# Designing a nanobody against a Snodgrassella peptidase

Target, a peptidase from Snodgrassella: MSVIYNQDEEIIAICRHWLEQAVIGLNLCPFARKPYNLKRLRFSISHARHLDAFLEFIEQEIQLLLQTPAHETETTLIIEPSLFTDFETFLDAVTLAEDVLQEIGANGIIQIAPFHPEFQFADEPKDDISNYTNRSPYPILHLIRESSIDQAIAAFPDAATIYERNKALLREMGMEGWTKLAIEYPLQKSK

Starting nanobody (numbered sequentially along the chain): QVQLQESGGGLVQAGGSLRLSCAASGNTSLIYLMGWYRQAPGKEREFVAGITKGGITNYADSVKGRFTISRDNAKNTVYLQMNSLKPEDTAVYYCAVIAMSEDGSLILSEYWGQGTQVTVSS

Modelled complex:
């Protein structure tokens, strides 16, 4: 097996553990369990070496999702393990990825949600545990169908309370509780 | 910061019809759910009807077949056509919306109008 294949399997395993223990296990997204349990979540790893190659990869993944029935692939997690260790650089890439959506006419059909090891909500301090709702092991762009969001909100009208509930849960659990989930953060320096 | 303005309420005879409108203004990006609740004197507020951005509708059992919800996404306006009105439909009707933040963080917020009175006389 190639070195790239072994690294990809490890990256997916780390992200799958995070998804199972945090996102689903803490019910941080009440709609994530169904796509995951029905095997309709695609993991896709970028091996792009430069930003413009990454944006081309994003476009290809958007087109693939648009051409694929939701019962086969409902959503895609695009993992970029190398280019965007810096959070501000990652946010610039997210903005450019949203421009790609608009250029190909997919705005209003596909939504992008960002995840990053250093994720910070605009209105929260960097070290606030509430940021951990979006702190993935690697930089991730989550491609979500607007129709899937629409269906989830139709089925769960209390969805507007999720953000405040998640903040309260994480603050009660604290960093000690988070550490017990054993989620790895390979891009962060040790010690 | 979404403001909601209801209109179309009033007094109507049993068996009659009314059409409610609710226009959303302010920061209206990504409104995903628009709907109606009602509150009769001495009762708790109850769901009446809702419609998503993609057109999925839900109705309370008490209004199914009599009320029709629709929306104009370009105008951020929701309509409730109320037919075959009964005295028990008398209530203050509130418009409500759920909107997603513009920053892609998937934060959802709930917004309410001030209400419009519907009175159905027997």
């Amino acid at each position: 097996m190639s070195v790239i294949y072994n690294q990809d399997e490890e990256i997916i395993a780390i992200c799958r553990h995070w998804l199972e223990q945090a996102v689903i296990g803490l019910n941080l997204c009440p709609f994530a369990r169904k796509p995951y349990n029905l095997k309709r979540l695609r993991f896709s790893i970028s091996h792009a070496r430069h930003l413009d190659a990454f944006l081309e990869f994003i476009e290809q993944e958007i087109q693939l999702l648009l051409q694929t029935p939701a019962h086969e692939t409902e959503t895609t997690l695009i993992i970029e393990p190398s280019l965007f260790t810096d959070f501000e650089t990652f946010l610039d890439a997210v903005t450019l990825a949203e421009d790609v959506l608009q250029e190909i006419g997919a705005n209003g059909i596909i939504q992008i949600a960002p995840f990053h090891p250093e994720f910070q909500f605009a209105d929260e301090p960097k070290d606030d545990i509430s940021n951990y709702t979006n702190r993935s092991p690697y930089p991730i762009l989550h491609l979500i169908r607007e129709s899937s969001i629409d269906q989830a909100i139709a089925a769960f009208p209390d969805a507007a309370t999720i953000y405040e509930r998640n903040k309260a849960l994480l603050r009660e659990m604290g960093m000690e509780g988070w550490t017990k989930l054993a989620i790895e953060y390979p891009l962060q320096k040790s010690k | 910061q979404v403001q909601l303005q209801e209109s179309g309420g009033g007094l109507v005879q049993a068996g009659g019809s009314l059409r409610l409108s609710c226009a959303a203004s302010g920061n209206t990006s990504l409104i995903y759910l628009m709907g109606w609740y009602r509150q009769a004197p001495g009762k708790e507020r109850e769901f009446v009807a809702g419609i998503t951005k993609g057109g999925i509708t839900n109705y309370a059992d008490s209004v199914k077949g009599r009320f029709t919800i629709s929306r104009d996404n370009a105008k951020n306006t929701v309509y409730l056509q109320m037919n075959s009105l009964k005295p028990e439909d008398t209530a203050v009707y509130y418009c409500a919306v759920i909107a997603m933040s513009e920053d892609g963080s998937l934060i959802l917020s709930e917004y309410w109008g001030q209400g419009t009175q519907v009175t159905v006389s027997s």

All structures and binding effects here were predicted rather than measured, and may be mistaken.

Trial 1. Against the starting design, p.Tyr32Leu + p.Leu33Ile + p.Leu106Phe + p.Ile107Gln came out far worse in predicted binding. The binder's Tyr32 had hydrogen-bonded to target Glu146 and leaned on Ile149 and Ile153, while its Ile107 lay against target Phe121 and Tyr163. Leucine could not supply that hydrogen bond, and glutamine put a polar group beside two aromatic rings. The variant had no reliable placement, so these remained only suspects, and the start stayed the incumbent.

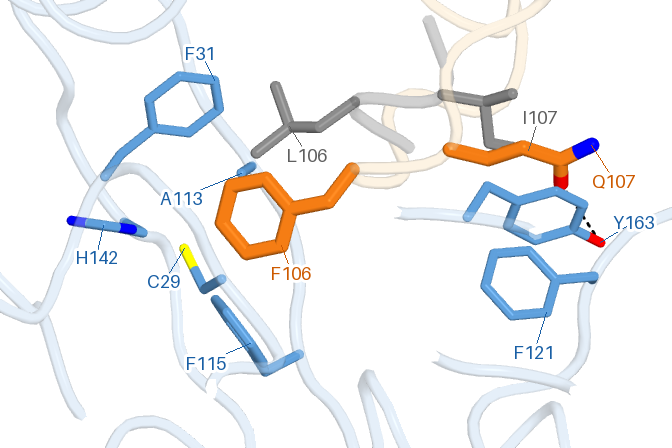
The p.Leu106Phe and p.Ile107Gln swaps near target Ala113, Phe121 and Tyr163, with old side chains in gray, new ones in orange and target residues in blue. In every panel, a dashed line is a polar contact in that particular model; the description keeps to bonds found in a majority of the models.

Trial 2. Next came p.Tyr32His + p.Gly54Arg + p.Ile56Val + p.Ser105Arg, predicted to be a far looser binder than the incumbent. Again no convincing complex emerged. In CDR2, the backbone of Gly54 had bonded to target Asp150, and Ile56 had covered target Asp150, Gln151 and Ala154. An arginine may have crowded that close approach, though shortening the binder's Tyr32 could equally have mattered.

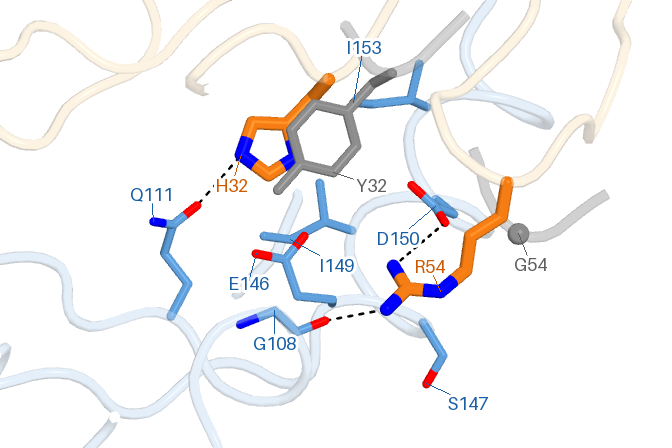
The p.Tyr32His and p.Gly54Arg swaps beside target Glu146, Ile149, Asp150 and Ile153.

Trial 3. The CDR3 swaps p.Glu102Arg + p.Gly104Arg + p.Ser105Gly improved predicted affinity. The binder's Glu102 had found no lasting partner, whereas Arg102 formed a salt bridge with target Glu98 and a hydrogen bond to Thr95. Arg104 rested against target Tyr163, and Gly105 gave up the serine's contact with target Phe121. Turning an acid into a base near a target carboxylate made chemical sense, but the whole binder also shifted, so the credit could not be divided. This became the incumbent.

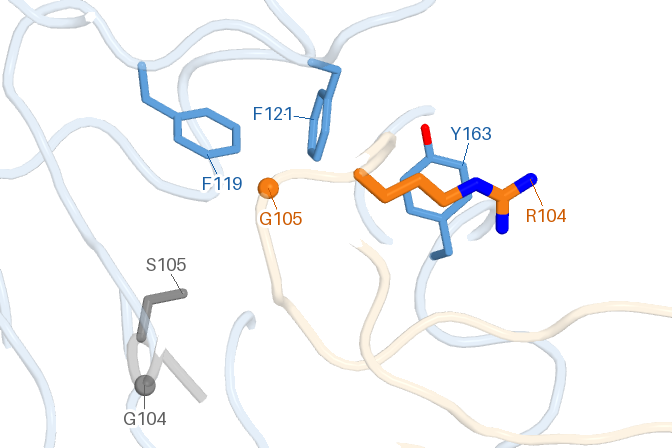
The p.Gly104Arg and p.Ser105Gly swaps near target Phe119, Phe121 and Tyr163, with the old binder superposed on the new pose.

Trial 4. The verdict on p.Leu106Met was stronger predicted binding. The CDR3 leucine had touched target Pro114, and methionine extended along the same strand to Gln111 and Ala113. The backbone of the binder's Gly105 also picked up a hydrogen bond to target Asn134. A longer, flexible, nonpolar chain apparently fitted this stretch better, and the swap was kept.

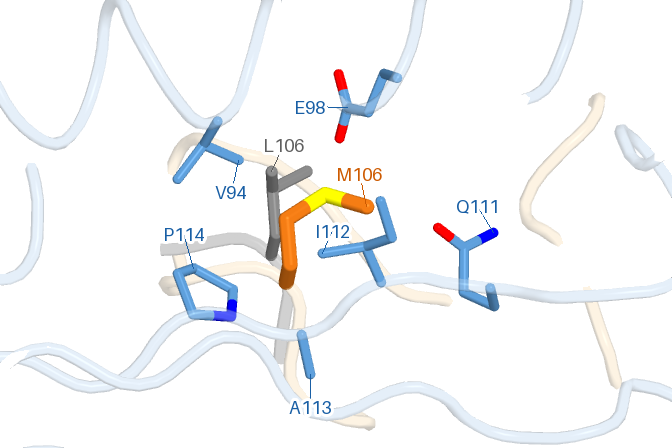
The p.Leu106Met swap along target Gln111, Ile112, Ala113 and Pro114.

Trial 5. With p.Leu33Phe + p.Met106Leu + p.Ile107Val, modelled binding got better. In CDR1, Phe33 kept the contact with target Ile153, which the binder's Ile98 now joined. Val107 sat against target Phe119 and Phe121, where the isoleucine had most recently met Thr133. Restoring Leu106 surrendered the methionine's extra reach, and the Gly105 hydrogen bond went too. Better nonpolar packing at binder positions 33 or 107 may have outweighed those losses. All three swaps went forward.

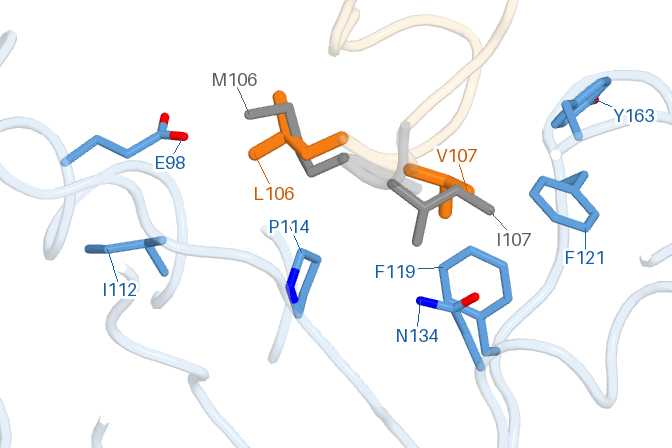
The p.Met106Leu and p.Ile107Val swaps near target Pro114, Phe119 and Phe121.

Trial 6. Introducing p.Phe33His + p.Gly54Ala + p.Arg104Lys lowered predicted affinity sharply. His33 still touched target Ile153, and Ala54 kept the backbone bond to target Asp150. Lys104, however, left target Tyr163 and only grazed Phe119, Phe121 and Asp123. Lysine retained the charge but lacked arginine's flat guanidinium group, which lies well against rings. That loss, or the more polar histidine on a hydrophobic spot, could have explained the drop. The incumbent stood.

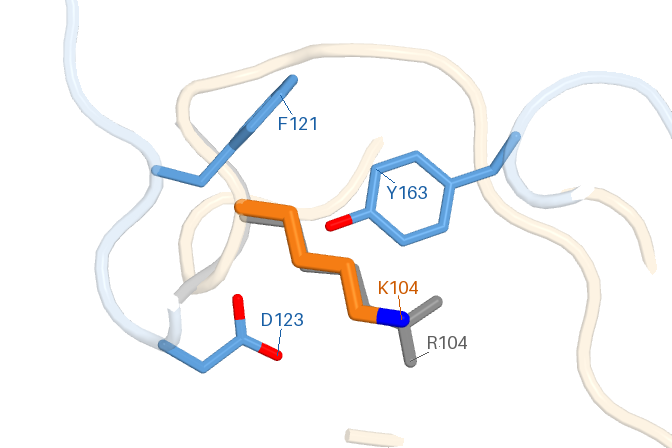
The p.Arg104Lys swap near target Phe121, Asp123 and Tyr163.

Trial 7. Compared with the incumbent, p.Thr52His + p.Leu106Asn + p.Glu110Tyr was computed to bind far worse. The binder's Thr52 had hydrogen-bonded to target Asp150. Histidine did not, and the neighboring Gly54 lost its bond to that aspartate as well. In CDR3, Tyr110 replaced the glutamate's hydrogen bonds to the backbone of target Ile162, Tyr163 and Glu164 with packing alone, and Asn106 traded target Pro114 for a bond to Glu98. The new contacts evidently did not repay the losses, and the variant was dropped.

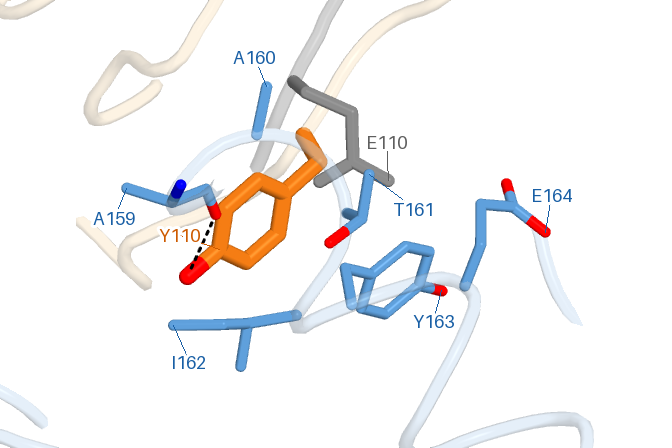
The p.Glu110Tyr swap beside the target segment from Ala159 to Glu164.

Trial 8. The combination p.Thr28Ile + p.Ala99Thr + p.Asp103Asn + p.Glu110Arg gave a tighter predicted binder. Binder positions 28 and 99 made no persistent contact before or after. Asn103, in place of an aspartate that merely brushed target Ala122, packed against Phe121 and Ala122 and hydrogen-bonded to the Ala122 backbone and to Asp123. Arg110 exchanged the glutamate's contacts for a salt bridge with target Asp158. Both swaps removed negative charge near target acids, a plausible source of the gain, although neither was tested alone. This became the incumbent.

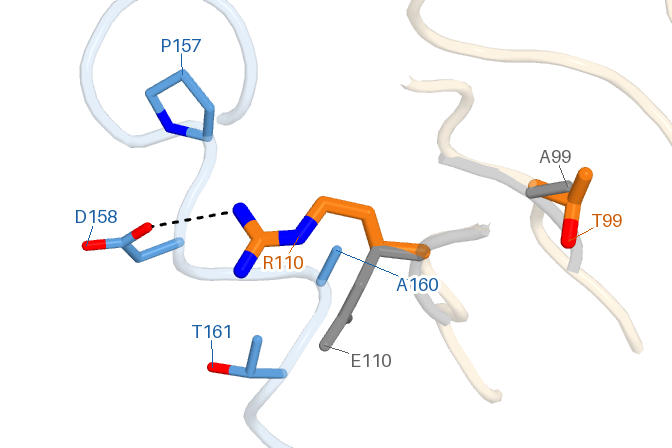
The p.Glu110Arg and p.Ala99Thr swaps near target Pro157, Asp158 and Ala160, with the old binder superposed on the new pose.

Trial 9. The set p.Tyr32Glu + p.Thr52Ser + p.Leu108His + p.Arg110Leu weakened predicted affinity. Glu32 lost the tyrosine's hydrogen bond and placed a negative charge close to target Glu146 and Asp150, while Leu110 gave up the salt bridge to target Asp158. Ser52 kept its bond to target Asp150 but no longer touched Ala154, and His108 shifted from target Ala159 toward Phe31. Poorer electrostatics seemed the likeliest cause, and none of the swaps was retained.

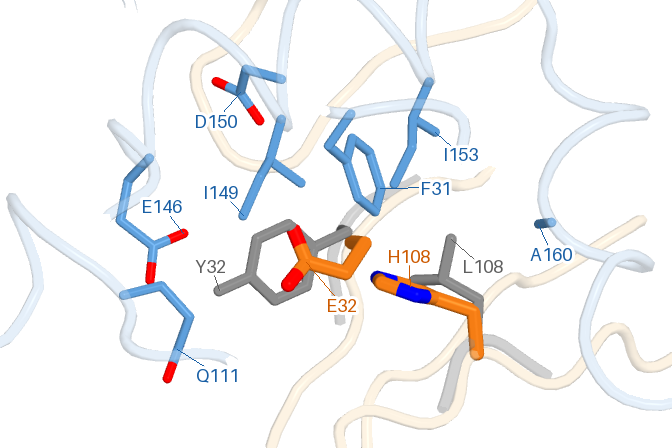
The p.Tyr32Glu and p.Leu108His swaps near target Phe31, Glu146, Asp150 and Ala160.

Trial 10. For p.Leu106Tyr, the prediction was worse binding. In the incumbent, the binder's Leu106 lay on target Gln111 and Ala113. Tyrosine kept both, added Ile112 and hydrogen-bonded to Gln111, so the contacts did not explain the result. Perhaps a rigid ring was harder to accommodate than leucine or methionine. The leucine stayed.

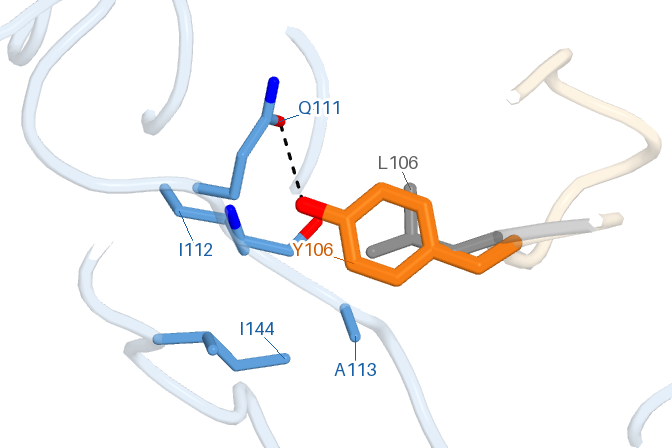
The p.Leu106Tyr swap beside target Gln111, Ile112 and Ala113.

Trial 11. When it came to p.Phe33Gly + p.Ile98Asp + p.Leu108Pro, predicted binding fell steeply. These three binder side chains had together covered target Ile153, Pro157, Ala159 and Ala160. Gly33 lost contact altogether, Asp98 left Pro157 and set a carboxylate against Ala160, and Pro108 slid from Ala159 toward Tyr163. Stripping hydrophobic cover from this patch probably did the damage, with proline possibly straining CDR3 too. The incumbent was unchanged.

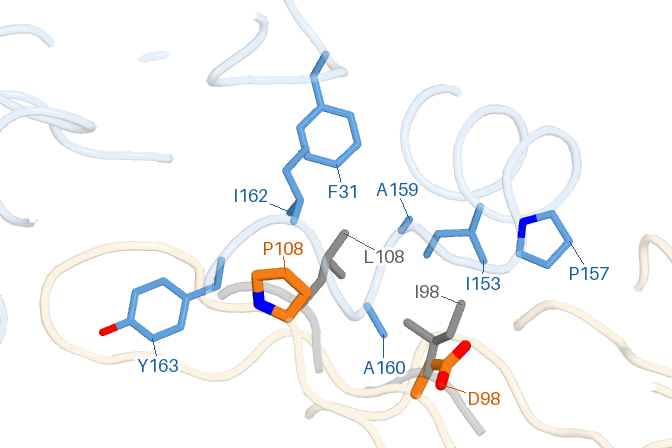
The p.Leu108Pro and p.Ile98Asp swaps near target Ile153, Pro157, Ala159 and Ala160.

Trial 12. The swap p.Ile56Leu kept predicted affinity about the same. Both isomers at this CDR2 position rested on target Asp150, Gln151 and Ala154, suggesting that the helix surface there was indifferent to where the side chain branched. With nothing gained, the binder kept Ile56.

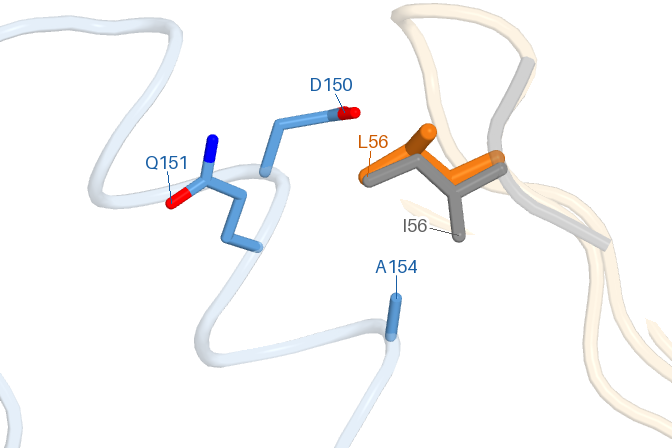
The p.Ile56Leu swap against target Asp150, Gln151 and Ala154.

Trial 13. Set against the incumbent, p.Tyr32Gln + p.Arg102Tyr + p.Arg104Lys was far worse in modelled binding. Gln32 preserved the hydrogen bond to target Glu146 but lost the ring's packing, and Tyr102 forfeited the salt bridge to target Glu98. In the incumbent, Arg104 lay among target Phe87, Leu91, Phe119 and Ala122 and bonded to the Gln120 backbone; lysine kept only Ala122. The binder's Asn103 lost its hydrogen bonds too, suggesting that these CDR3 residues supported one another. The variant was set aside.

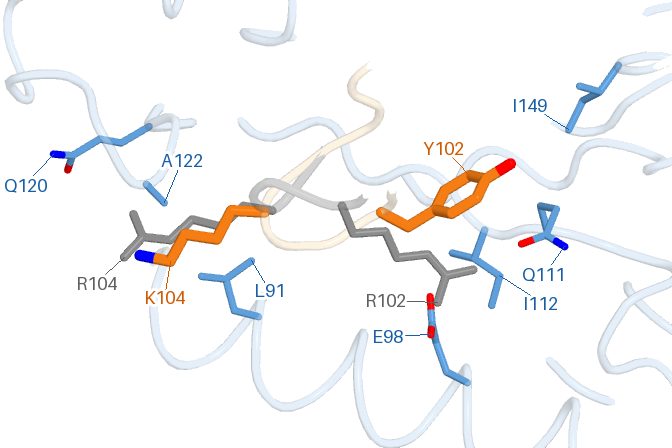
The p.Arg104Lys and p.Arg102Tyr swaps near target Leu91, Glu98, Gln111, Gln120 and Ala122.

Trial 14. Here the swap was p.Asn58Gly, and the result was predicted to bind about as tightly as the incumbent. The binder's Asn58 had hydrogen-bonded to the backbone of target Ala154, and glycine made no lasting contact. That bond presumably contributed little, as often happens when water can take a partner's place. The asparagine remained.

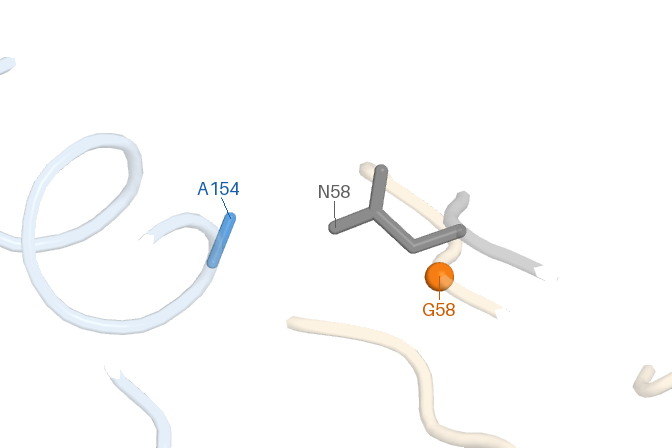
The p.Asn58Gly swap beside target Ala154.

Trial 15. The swaps p.Phe33Tyr + p.Asn103Lys + p.Leu108Lys greatly weakened predicted affinity, and the variant found no dependable position on the target. The binder's Phe33 and Leu108 had occupied nonpolar ground, so a hydroxyl and a charge may have been unwelcome there. Lysine was also unlikely to reproduce Asn103's compact hydrogen bonding to target Ala122 and Asp123. Positive charge alone was apparently not enough, and the incumbent held.

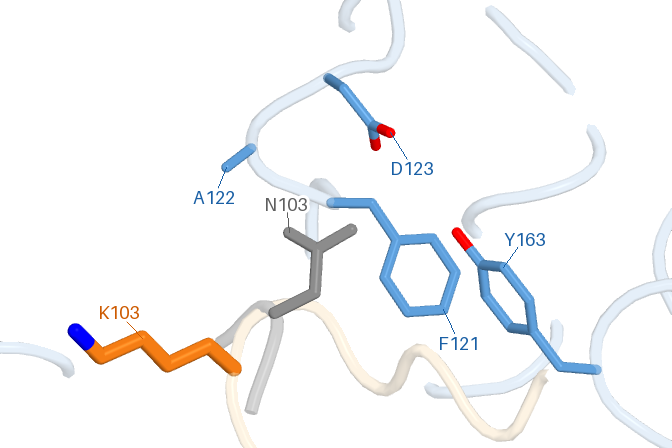
The p.Asn103Lys swap near target Phe121, Ala122 and Asp123, with the variant superposed on the earlier design's pose.

Trial 16. The verdict on p.Gly54His + p.Arg104Gly + p.Leu108Asn was much poorer predicted binding, again without a trustworthy complex. The swaps put bulk where the binder's Gly54 approached target Asp150, removed the well-embedded Arg104 side chain, and substituted an amide for the leucine on target Ala159 and Ala160. Any of these could have contributed, and all were discarded.

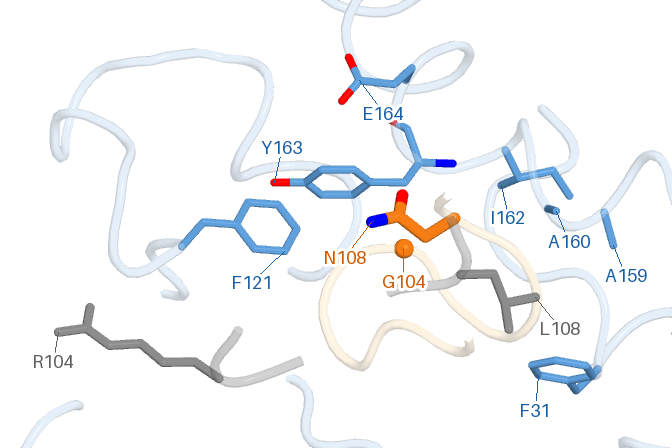
The p.Arg104Gly and p.Leu108Asn swaps near target Phe121, Ala159 and Ala160, with the variant superposed on the earlier design's pose.

The best design was the one from trial 8, predicted to bind far better than the start through a confidently modelled interface. It carried p.Thr28Ile + p.Leu33Phe + p.Ala99Thr + p.Glu102Arg + p.Asp103Asn + p.Gly104Arg + p.Ser105Gly + p.Ile107Val + p.Glu110Arg.

Final sequence: QVQLQESGGGLVQAGGSLRLSCAASGNISLIYFMGWYRQAPGKEREFVAGITKGGITNYADSVKGRFTISRDNAKNTVYLQMNSLKPEDTAVYYCAVITMSRNRGLVLSRYWGQGTQVTVSS

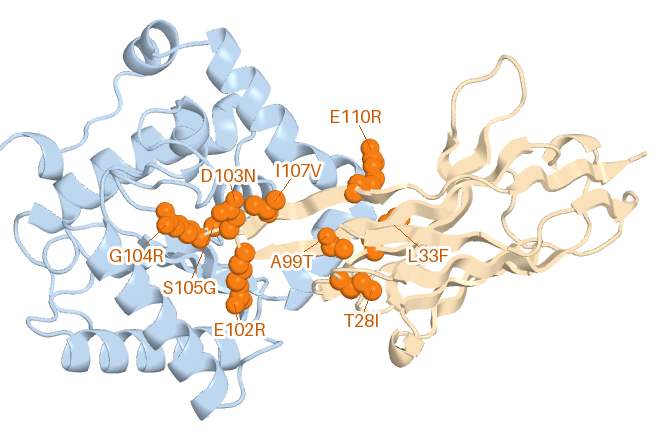
The whole final complex, with the target in pale blue, the binder in pale orange and side chains that differ from the start as orange spheres.

The predictions favored a binder that answered the target's acids while covering its nonpolar patches. In CDR1 and CDR2, that meant Tyr32 bonding and packing at target Glu146, with Thr52 and the backbone of Lys53 and Gly54 holding target Asp150. In CDR3, it meant Arg102 and Arg110 facing target Glu98 and Asp158, a neutral Asn103 beside target Asp123, and arginine rather than lysine at 104, among target Phe87, Leu91 and Phe119. Hydrophobic binder residues at 33, 98 and 108 covered the target from Ile153 to Ala160, and aliphatic ones at 106 and 107 met target Ala113 and Tyr163. Binder positions 56 and 58 each tolerated the single swap tried alone there.

The predictions disfavored tyrosine at binder position 106. Less certainly, because those swaps came in groups, they argued against replacing Tyr32, enlarging Gly54, putting acids near the target's carboxylates, or making positions 33, 98 and 108 polar.